The target is a DUF302 domain-containing protein from Catenuloplanes: MSATARHLAFALQALGETTNDVAEFLTAGGWTGLRSDGRACPIAIYLSSVVPNISDVYVTPYELVVVTADGEEIDTVLPVGPSDFVSAFDDGAYDDLAAVITDEFGEVTDDLER

The starting binder is an antibody Fv: VH: QVQLQESGPGLVAPSQSLSITCTVSGFSSTDYDDNWVRQPPGKGLEWLGMILFNGIEFYNSALKSRLSISKDNSKSQVFLKMNSLHTDDTARYYCARDDGEVLEYWGQGTTLTVSS VL: DIVLTQSPASLSASVGETVTITCRASGNIEGYLAWYQQKQGKSPQLLVYYATSLADGVPSRFSGSGSGTQYSLKINSLQPDDFGSYYCQHDYTPPLTFGGGTKLEIK

A model of the two together, with the target as the first chain:
């Protein structure tokens, strides 16, 4: 019954209902992230950016945990579309949403994946 | 204290586009979400859409293809655009602002008449 | 989309009477329901939010109740200033639809 919980629920709904809808939404907003990293995946980056008063977020296909700045913990499940997106992204889909690290010459490295 | 005021063209021909501006004044230290609502003469309230403080947008399902909501935070303004107007779009148009939970603040509304 | 059905559509009552207006949702909205009053020629004003909480400055003769899909607004001891239109709205999930309204007229 809080403004944060409402904003979280609406932010999740805005992602869409299918994996492709979620990917298109994230691409349009520029939210890229790391594979297999619940704190830095595209959805975690998105939620941290658009939901106010969040101090921590953790996203898997099966669980969403948000800690508010006031210390409240919200533990819930992802909607089907976002959940399916996380699974597909962690399996290698949607390369355009994967964050990359570049060296000083603009070449992609994989240091974060190590 | 927060005050909202709508301004729009008043009279528009069918098939043209509507643009209405909501100007918000007063001090605010919290995040707000902005809504558009209309009321045809003698009829009930119809929610048109909203823009969250963070820019996320939602629209009335039946009108979605014709609506656009945007804002300019530097001017404290929220905008409603509606394309392909019909005479059925004749109504009083309100902006309303909420704190993420309730529509506490309403403008006085501006009337749009769609007529040739 | 969640549809809100208000009843009655219109109601006549005398000053001092008690009236109840209902709002039925097509799906569970978990208490995310608000009531608004609109007097003739005026903007809507918030009365109740979260189904039961009175907005600031609203007299205690107004009360909201309900859960799930069924909600009510009760007005005890009607005053002349209470006549006008009443709308429910949910904020459970977009679109944030309104009920069709109830017109409360003086008998």
């Amino acid at each position: 019954m809080s403004a944060t919980a409402r904003h979280l629920a609406f932010a999740l709904q805005a992602l869409g209902e299918t994996t492709n809808d979620v990917a298109e939404f994230l691409t349009a907003g520029g939210w890229t992230g790391l594979r297999s990293d619940g704190r830095a995946c595209p959805i975690a980056i998105y939620l941290s950016s658009v939901v106010p008063n969040i101090s921590d977020v953790y996203v898997t296909p099966y669980e969403l945990v948000v800690v508010t700045a006031d210390g409240e913990e919200i533990d819930t499940v992802l909607p089907v579309g976002p959940s399916d997106f996380v699974s597909a992204f962690d399996d290698g889909a949607y390369d355009d949403l994967a964050a990359v690290i570049t060296d000083e010459f603009g070449e992609v490295t994989d240091d974060l994946e190590r | 204290q927060v005050q909202l005021q709508e301004s729009g063209p008043g009279l528009v021909a069918p098939s043209q586009s509507l643009s209405i501006t909501c100007t918000v004044s007063g001090f605010s230290s919290t995040d707000y979400d902005d809504n558009w609502v209309r009321q045809p003469p003698g009829k009930g309230l119809e929610w048109l859409g909203m823009i969250l403080f963070n820019g996320i947008e939602f629209y009335n399902s039946a009108l979605k293809s014709r609506l656009s909501i945007s804002k300019d935070n530097s001017k404290s303004q929220v905008f409603l655009k509606m394309n392909s107007l019909h005479t059925d779009d004749t109504a009083r148009y309100y902006c309303a602002r909420d704190d993420g939970e309730v529509l506490e603040y309403w403008g006085q509304g501006t009337t749009l008449t769609v007529s040739s | 989309d969640i549809v809100l059905t208000q009843s009655p559509a219109s109601l006549s009552a005398s000053v001092g009477e008690t009236v109840t207006i209902t709002c039925r949702a097509s799906g569970n909205i978990e208490g995310y329901l608000a009531w608004y009053q609109q007097k003739q020629g005026k903007s809507p004003q918030l009365l109740v939010y979260y189904a039961t909480s009175l907005a600031d400055g609203v007299p205690s003769r107004f009360s909201g109740s309900g859960s799930g899909t069924q909600y009510s607004l009760k007005i005890n001891s009607l005053q002349p200033d209470d006549f006008g239109s009443y709308y429910c709205q949910h904020d459970y999930t977009p679109p944030l639809t309104f009920g069709g309204g109830t017109k409360l007229e003086i008998k």

The site is mostly helical. Target A3, R6, H7, F10, A11, Q13 and A14 run along a helical stretch near the N-terminus, joined by helical F25 and Y46 and by loop residues M1, W31, V50, P52 and N53. Binder residues are labelled heavy or light, and unlabelled residues belong to the target. Numbering is sequential along each chain and follows no antibody scheme.

At the start, heavy D33, heavy D98 and light D91 form salt bridges with R6. Heavy M50, L52 and F58 and light P94 and L96 surround F10, while CDR-H2 also reaches Y46, V50 and P52. All structures and effects on binding come from a computational model's assessment of the interface, and none is measured.

Heavy D98->T + light Y50->H versus the starting design gives the predicted advantage to the start. Threonine in CDR-H3 cannot keep the salt bridge to R6, and heavy D33 loses its own bridge too. Light H50 gives up a marginal contact with M1, and heavy E101 leaves A3. Poorer charge pairing around R6 is the likely cost, although the swaps are not separated.

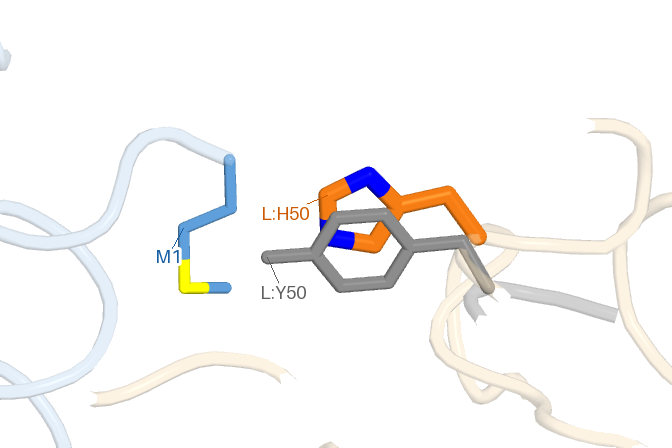
Light Y50->H is shown near target M1, with the old side chain gray, the new one orange and the target blue. These views use one predicted model apiece and draw its polar contacts as dashes; the description keeps to bonds found in a majority of the models.

Heavy F53->P + light Y32->E weakens predicted binding. The CDR-H2 phenylalanine rests against H7 and P52, which the smaller proline only grazes. In CDR-L1, light E32 gains a hydrogen bond to the M1 backbone, but this apparently does not make up for the lost packing.

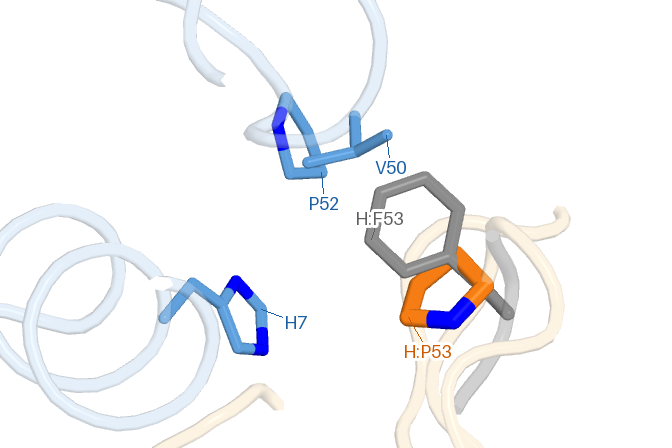
Heavy F53->P is shown with target H7, V50 and P52.

The heavy D33->M + light T93->N change seems to help in the model, and this mutant becomes the current lead. In CDR-H1, methionine trades a salt bridge to R6 and a hydrogen bond to H7 for packing across R6, H7 and F10. Its flexible, nonpolar side chain plausibly suits the aromatic rings and the arginine's aliphatic stem. Light N93 in CDR-L3 loses the threonine's hydrogen bond to Q13, and neither swap can be credited alone.

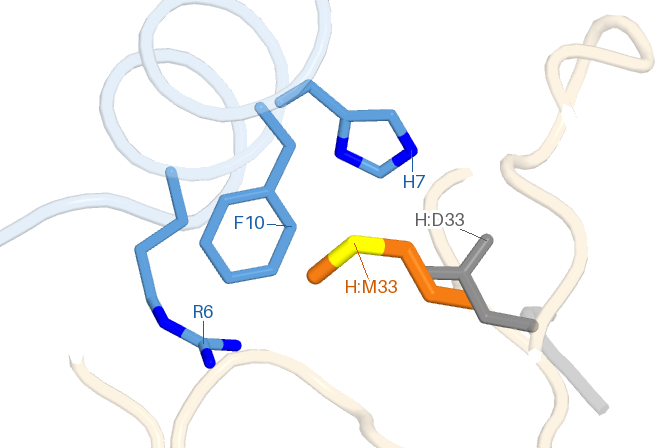
Heavy D33->M is shown with target R6, H7 and F10.

Heavy D31->W + heavy F58->Y greatly weakens modelled binding to the target. In the current lead, heavy D31 lies against A3, and heavy F58 covers F10, Q13 and A14. The mutant cannot be placed reliably on the target, so crowding by the bulky tryptophan or the added hydroxyl remains conjecture.

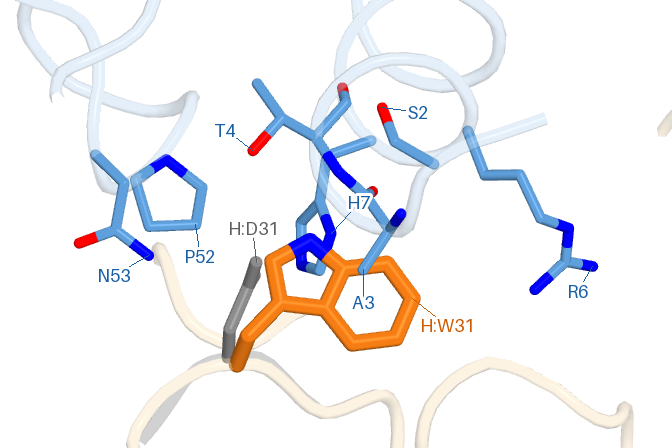
Heavy D31->W is overlaid on the earlier design's pose, near target A3, H7, P52 and N53.

With heavy D31->G + heavy L52->F in this binder, predicted binding goes down sharply. Glycine exchanges the A3 contact for a backbone hydrogen bond to H7. Heavy F52 in CDR-H2 meets H7 and F10 as the leucine does, while heavy M33 loses contact with R6. A looser CDR-H1 or an oversized ring could each be responsible.

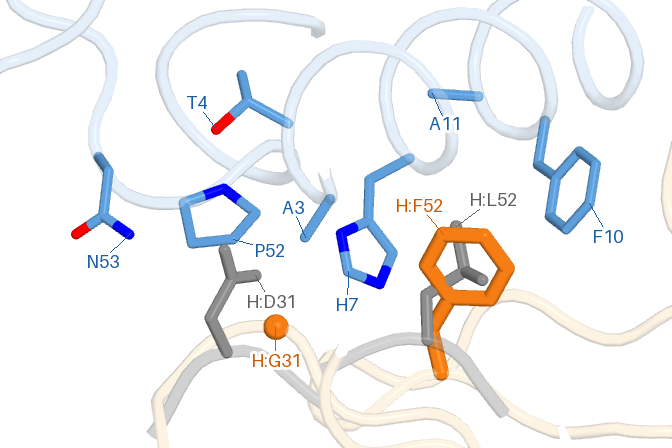
Heavy L52->F and heavy D31->G are shown with target A3, H7, F10 and A11.

For light P94->A, computed binding improves, and the swap is carried into the current lead. Like proline, this CDR-L3 alanine sits against F10 and makes a backbone hydrogen bond to Q13. The gain belongs to this swap alone, but the unchanged contacts do not explain it. Releasing proline's constraint may let the loop settle better.

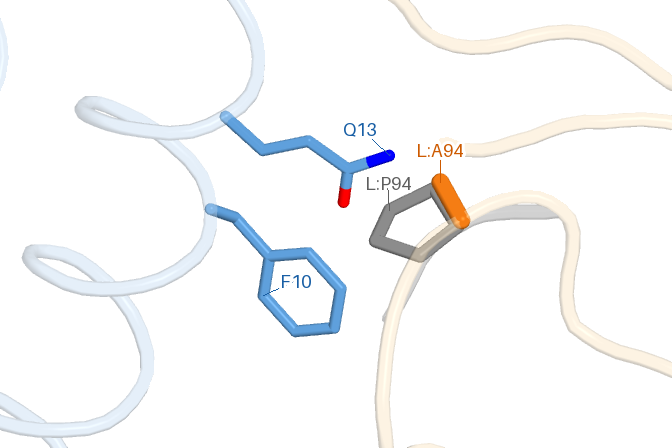
Light P94->A is shown with target F10 and Q13.

Heavy F53->I + heavy E101->L versus the current lead gives the predicted advantage to the lead. Isoleucine keeps the P52 contact, and the CDR-H3 leucine merely brushes R6 where glutamate has no stable partner. Hydrogen bonds from heavy T30 to target N53 and from heavy N54 to the S49 backbone disappear, which may reflect a shift along the target loop.

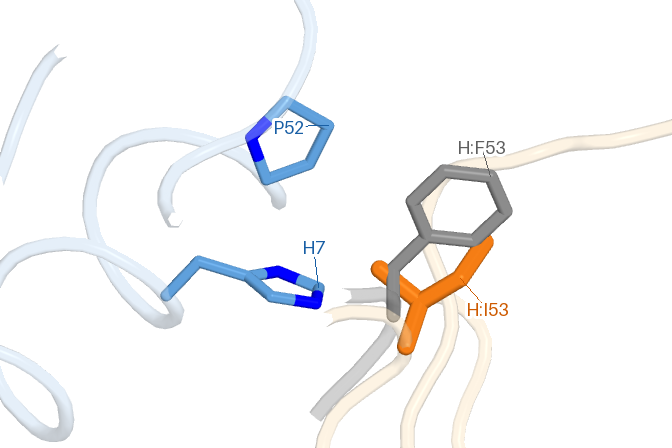
Heavy F53->I is shown with target H7 and P52.

Heavy N54->G + light Y32->Q improves predicted binding, and both swaps join the current lead. Glycine gives up hydrogen bonds to the S49 and V50 backbones and most of the V50 packing. Glutamine touches M1 less than tyrosine does, while light Y50 gains a hydrogen bond to the M1 backbone. An easier CDR-H2 turn or more room at the target's N-terminus could account for the gain.

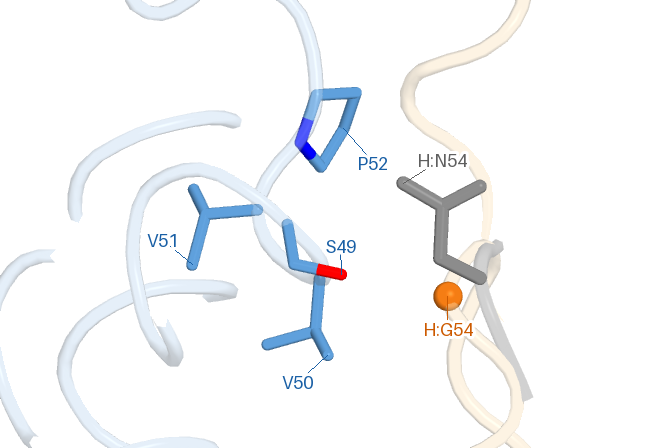
Heavy N54->G is shown with target S49, V50, V51 and P52.

The light D91->I + light N93->D change seems to do nothing to computed binding, so the lead stands. Isoleucine replaces the R6 salt bridge with faint contact to R6 and F10, and light A94 slips off F10. Light D93 stays at the fringe of F10 and Q13. This bridge appears dispensable here, perhaps because heavy D98 still pairs with R6.

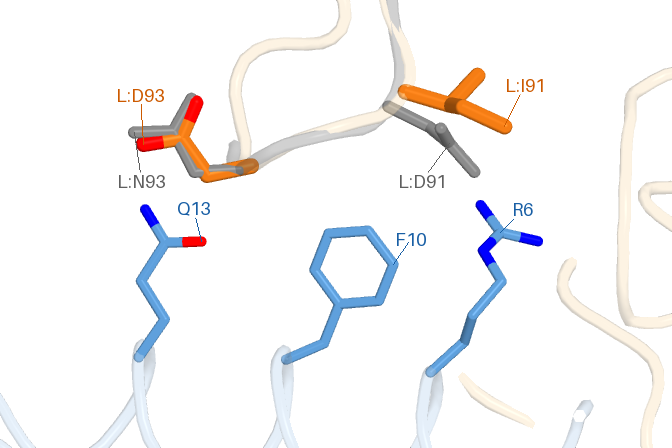
Light D91->I and light N93->D are shown with target R6, F10 and Q13.

Light Y50->R leaves predicted binding to the target essentially unchanged and is not kept. The CDR-L2 tyrosine hydrogen-bonds to the M1 backbone and leans on R6, whereas arginine only skims M1. Those tyrosine contacts therefore seem to contribute little.

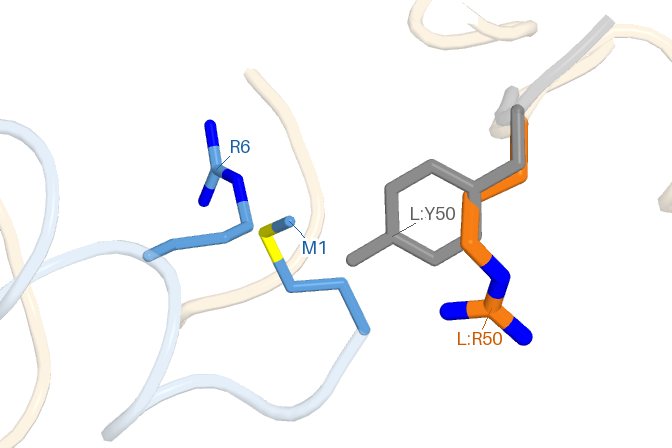
Light Y50->R is shown with target M1 and R6.

With heavy F58->L + light Y50->R, modelled binding stays put, as does the lead. Leucine holds F10 and A14 but drops Q13, light R50 has no lasting contact, and light A94 leaves F10. New packing of heavy L52 against A11 and heavy I56 against F25 may compensate.

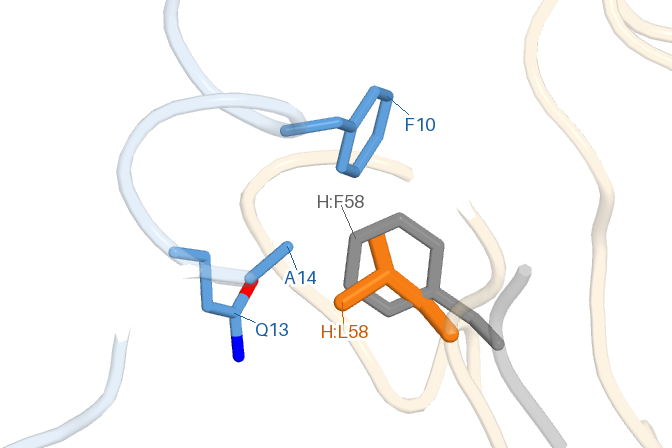
Heavy F58->L is shown with target F10, Q13 and A14.

For heavy L52->M, predicted binding is about the same, and leucine stays. Methionine keeps F10 and adds H7, while heavy M33 loses R6 and heavy F53 loses P52. A flexible hydrophobic residue of similar size appears to redistribute the packing without net benefit.

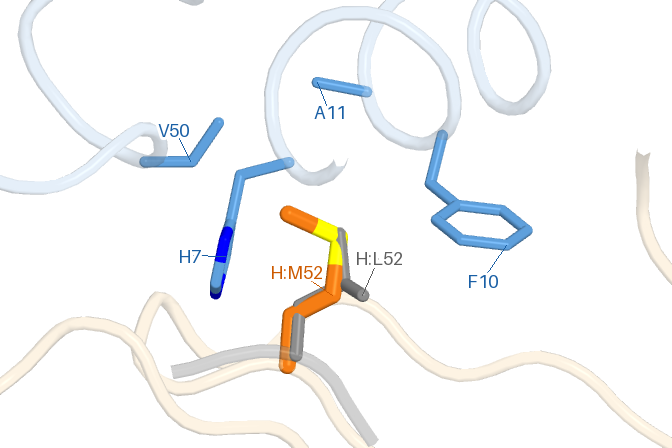
Heavy L52->M is shown with target H7, F10, A11 and V50.

Between heavy M33->D + light Q32->E and the current lead, the predicted advantage goes to the lead. Aspartate recovers the R6 salt bridge and H7 hydrogen bond but no longer reaches F10. Heavy D31 also leaves A3, and heavy Y32 loses its backbone hydrogen bond to H7. Light E32 remains marginal at M1, so the contacts point to the heavy swap, though a cost from the glutamate's charge cannot be excluded.

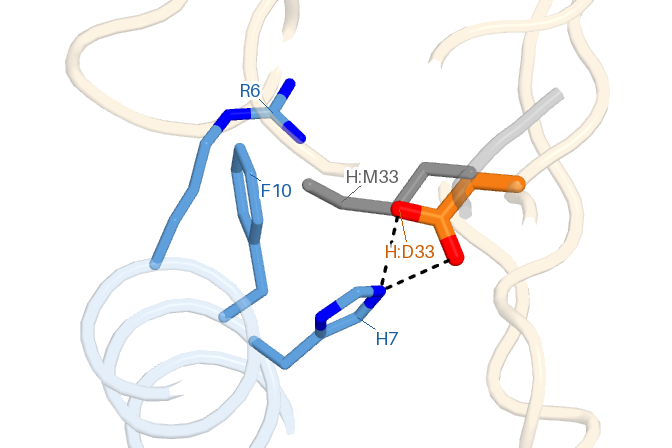
Heavy M33->D is shown with target R6, H7 and F10.

Heavy F53->R + heavy G100->L weakens computed binding. Arginine still lies against P52, and the CDR-H3 leucine grazes only A3, where glycine grazes A3 and R6. The heavy Y32 backbone bond to H7 is lost, suggesting that the added charge or bulk disturbs CDR-H1.

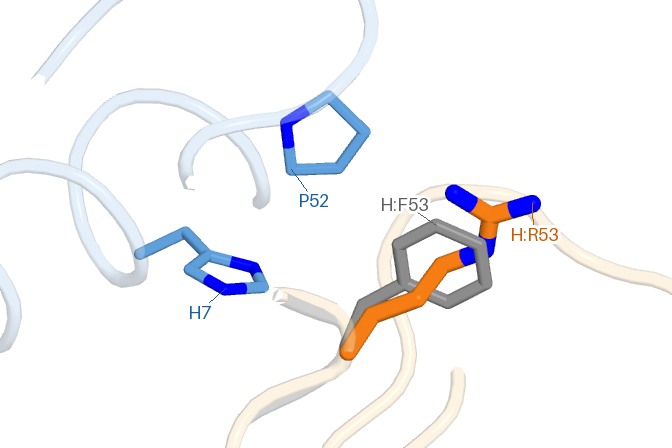
Heavy F53->R is shown with target H7 and P52.

The heavy S29->L + light N93->R change seems to hurt predicted binding badly. Arginine makes fuller contact with Q13 than asparagine does, and heavy position 29 has no stable target contact in either form. However, heavy D31 loses A3 and heavy Y32 loses its bond to H7, so the leucine may act indirectly by reshaping CDR-H1.

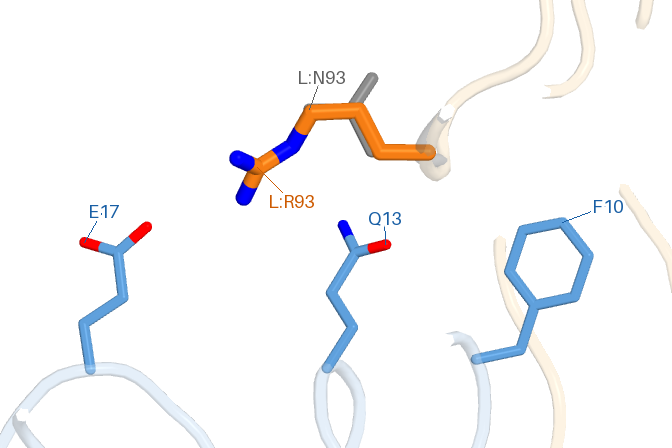
Light N93->R is shown with target F10, Q13 and E17.

Light L96->V leaves modelled binding to the target about unchanged and is not adopted. The shorter CDR-L3 side chain no longer reaches F10. The other residues around that ring presumably cover it well enough.

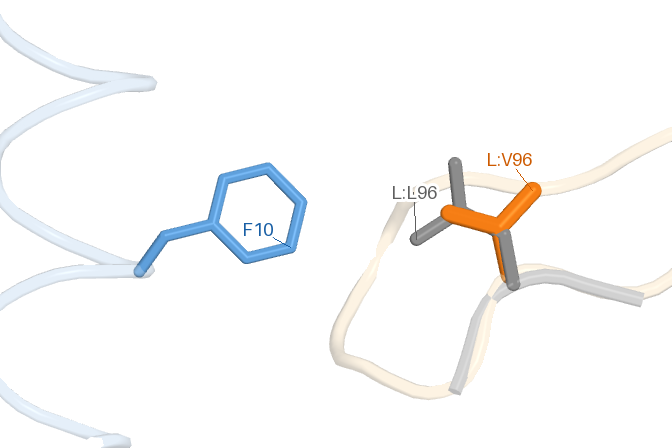
Light L96->V is shown with target F10.

With heavy L52->R + heavy G54->K, predicted binding goes down steeply. Arginine leaves F10 and hydrogen-bonds to H7 and the V50 backbone, while lysine bonds to the S49 backbone. Heavy D31, Y32 and M33 lose their respective contacts with A3, H7 and R6. The new polar bonds appear to be a poor exchange for nonpolar cover on F10 and a well-seated CDR-H1.

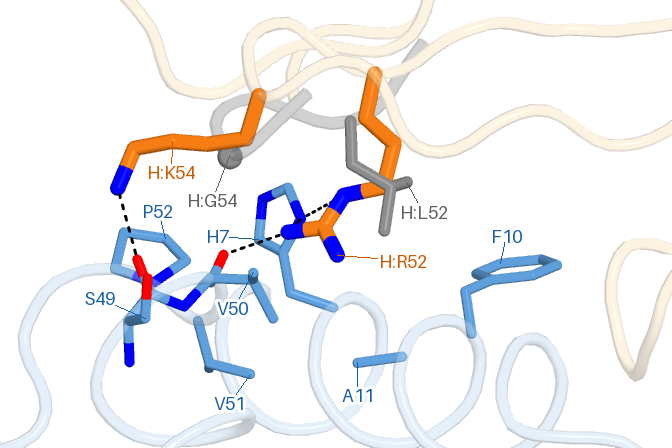
Heavy L52->R and heavy G54->K are shown with target H7, F10, S49 and V50.

For heavy Y32->F + heavy F53->Y, computed binding is essentially unaffected, and the lead is retained. The bond from heavy position 32 to H7 uses the backbone and so survives removal of the hydroxyl. Heavy Y53 meets P52 as phenylalanine does.

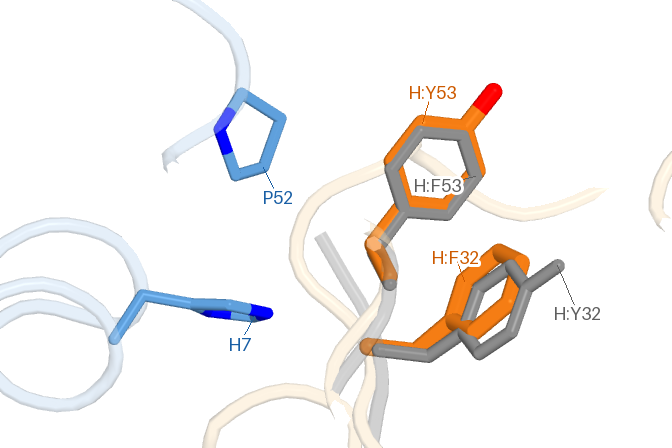
Heavy F53->Y and heavy Y32->F are shown with target H7 and P52.

The best design carries heavy D33->M + heavy N54->G + light Y32->Q + light T93->N + light P94->A. It is predicted to bind far better than the start, and its interface is modelled with confidence.

Its sequence is: VH: QVQLQESGPGLVAPSQSLSITCTVSGFSSTDYMDNWVRQPPGKGLEWLGMILFGGIEFYNSALKSRLSISKDNSKSQVFLKMNSLHTDDTARYYCARDDGEVLEYWGQGTTLTVSS VL: DIVLTQSPASLSASVGETVTITCRASGNIEGQLAWYQQKQGKSPQLLVYYATSLADGVPSRFSGSGSGTQYSLKINSLQPDDFGSYYCQHDYNAPLTFGGGTKLEIK

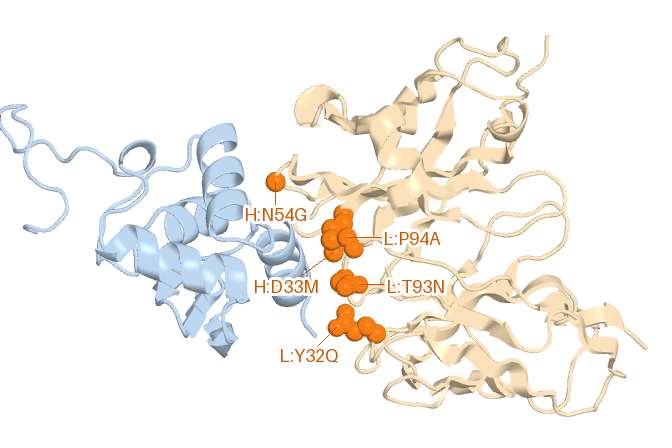
The final complex is shown with the target pale blue, the binder pale orange and the side chains that differ from the start as orange spheres.

Against this target, the predictions favor nonpolar cover around F10 together with an acidic partner for R6. The preferred arrangement has methionine at heavy 33 spanning R6, H7 and F10, leucine or methionine at heavy 52, and phenylalanine or leucine at heavy 58. Heavy D98 supplies the charge, and an aromatic residue at heavy 53 faces P52. Heavy M50 on F10 and heavy I56 on Y46 and V50 complete the surface, though neither is varied. Alanine is favored over proline at light 94, the only gain isolated to one swap, and glycine at heavy 54 is favored in combination with glutamine at light 32. Light 50, 91 and 96 tolerate some loss of contact.

The predictions also favor keeping CDR-H1 seated, with heavy D31 against A3 and the heavy 32 backbone bonded to H7, since every mutant that loses either contact fares worse. On the evidence of paired swaps, they disfavor tryptophan or glycine at heavy 31, phenylalanine or arginine at heavy 52, proline, isoleucine or arginine at heavy 53, and removal of the acid at heavy 98. Extra hydrogen bonds or salt bridges bring no predicted benefit where they displace packing on F10.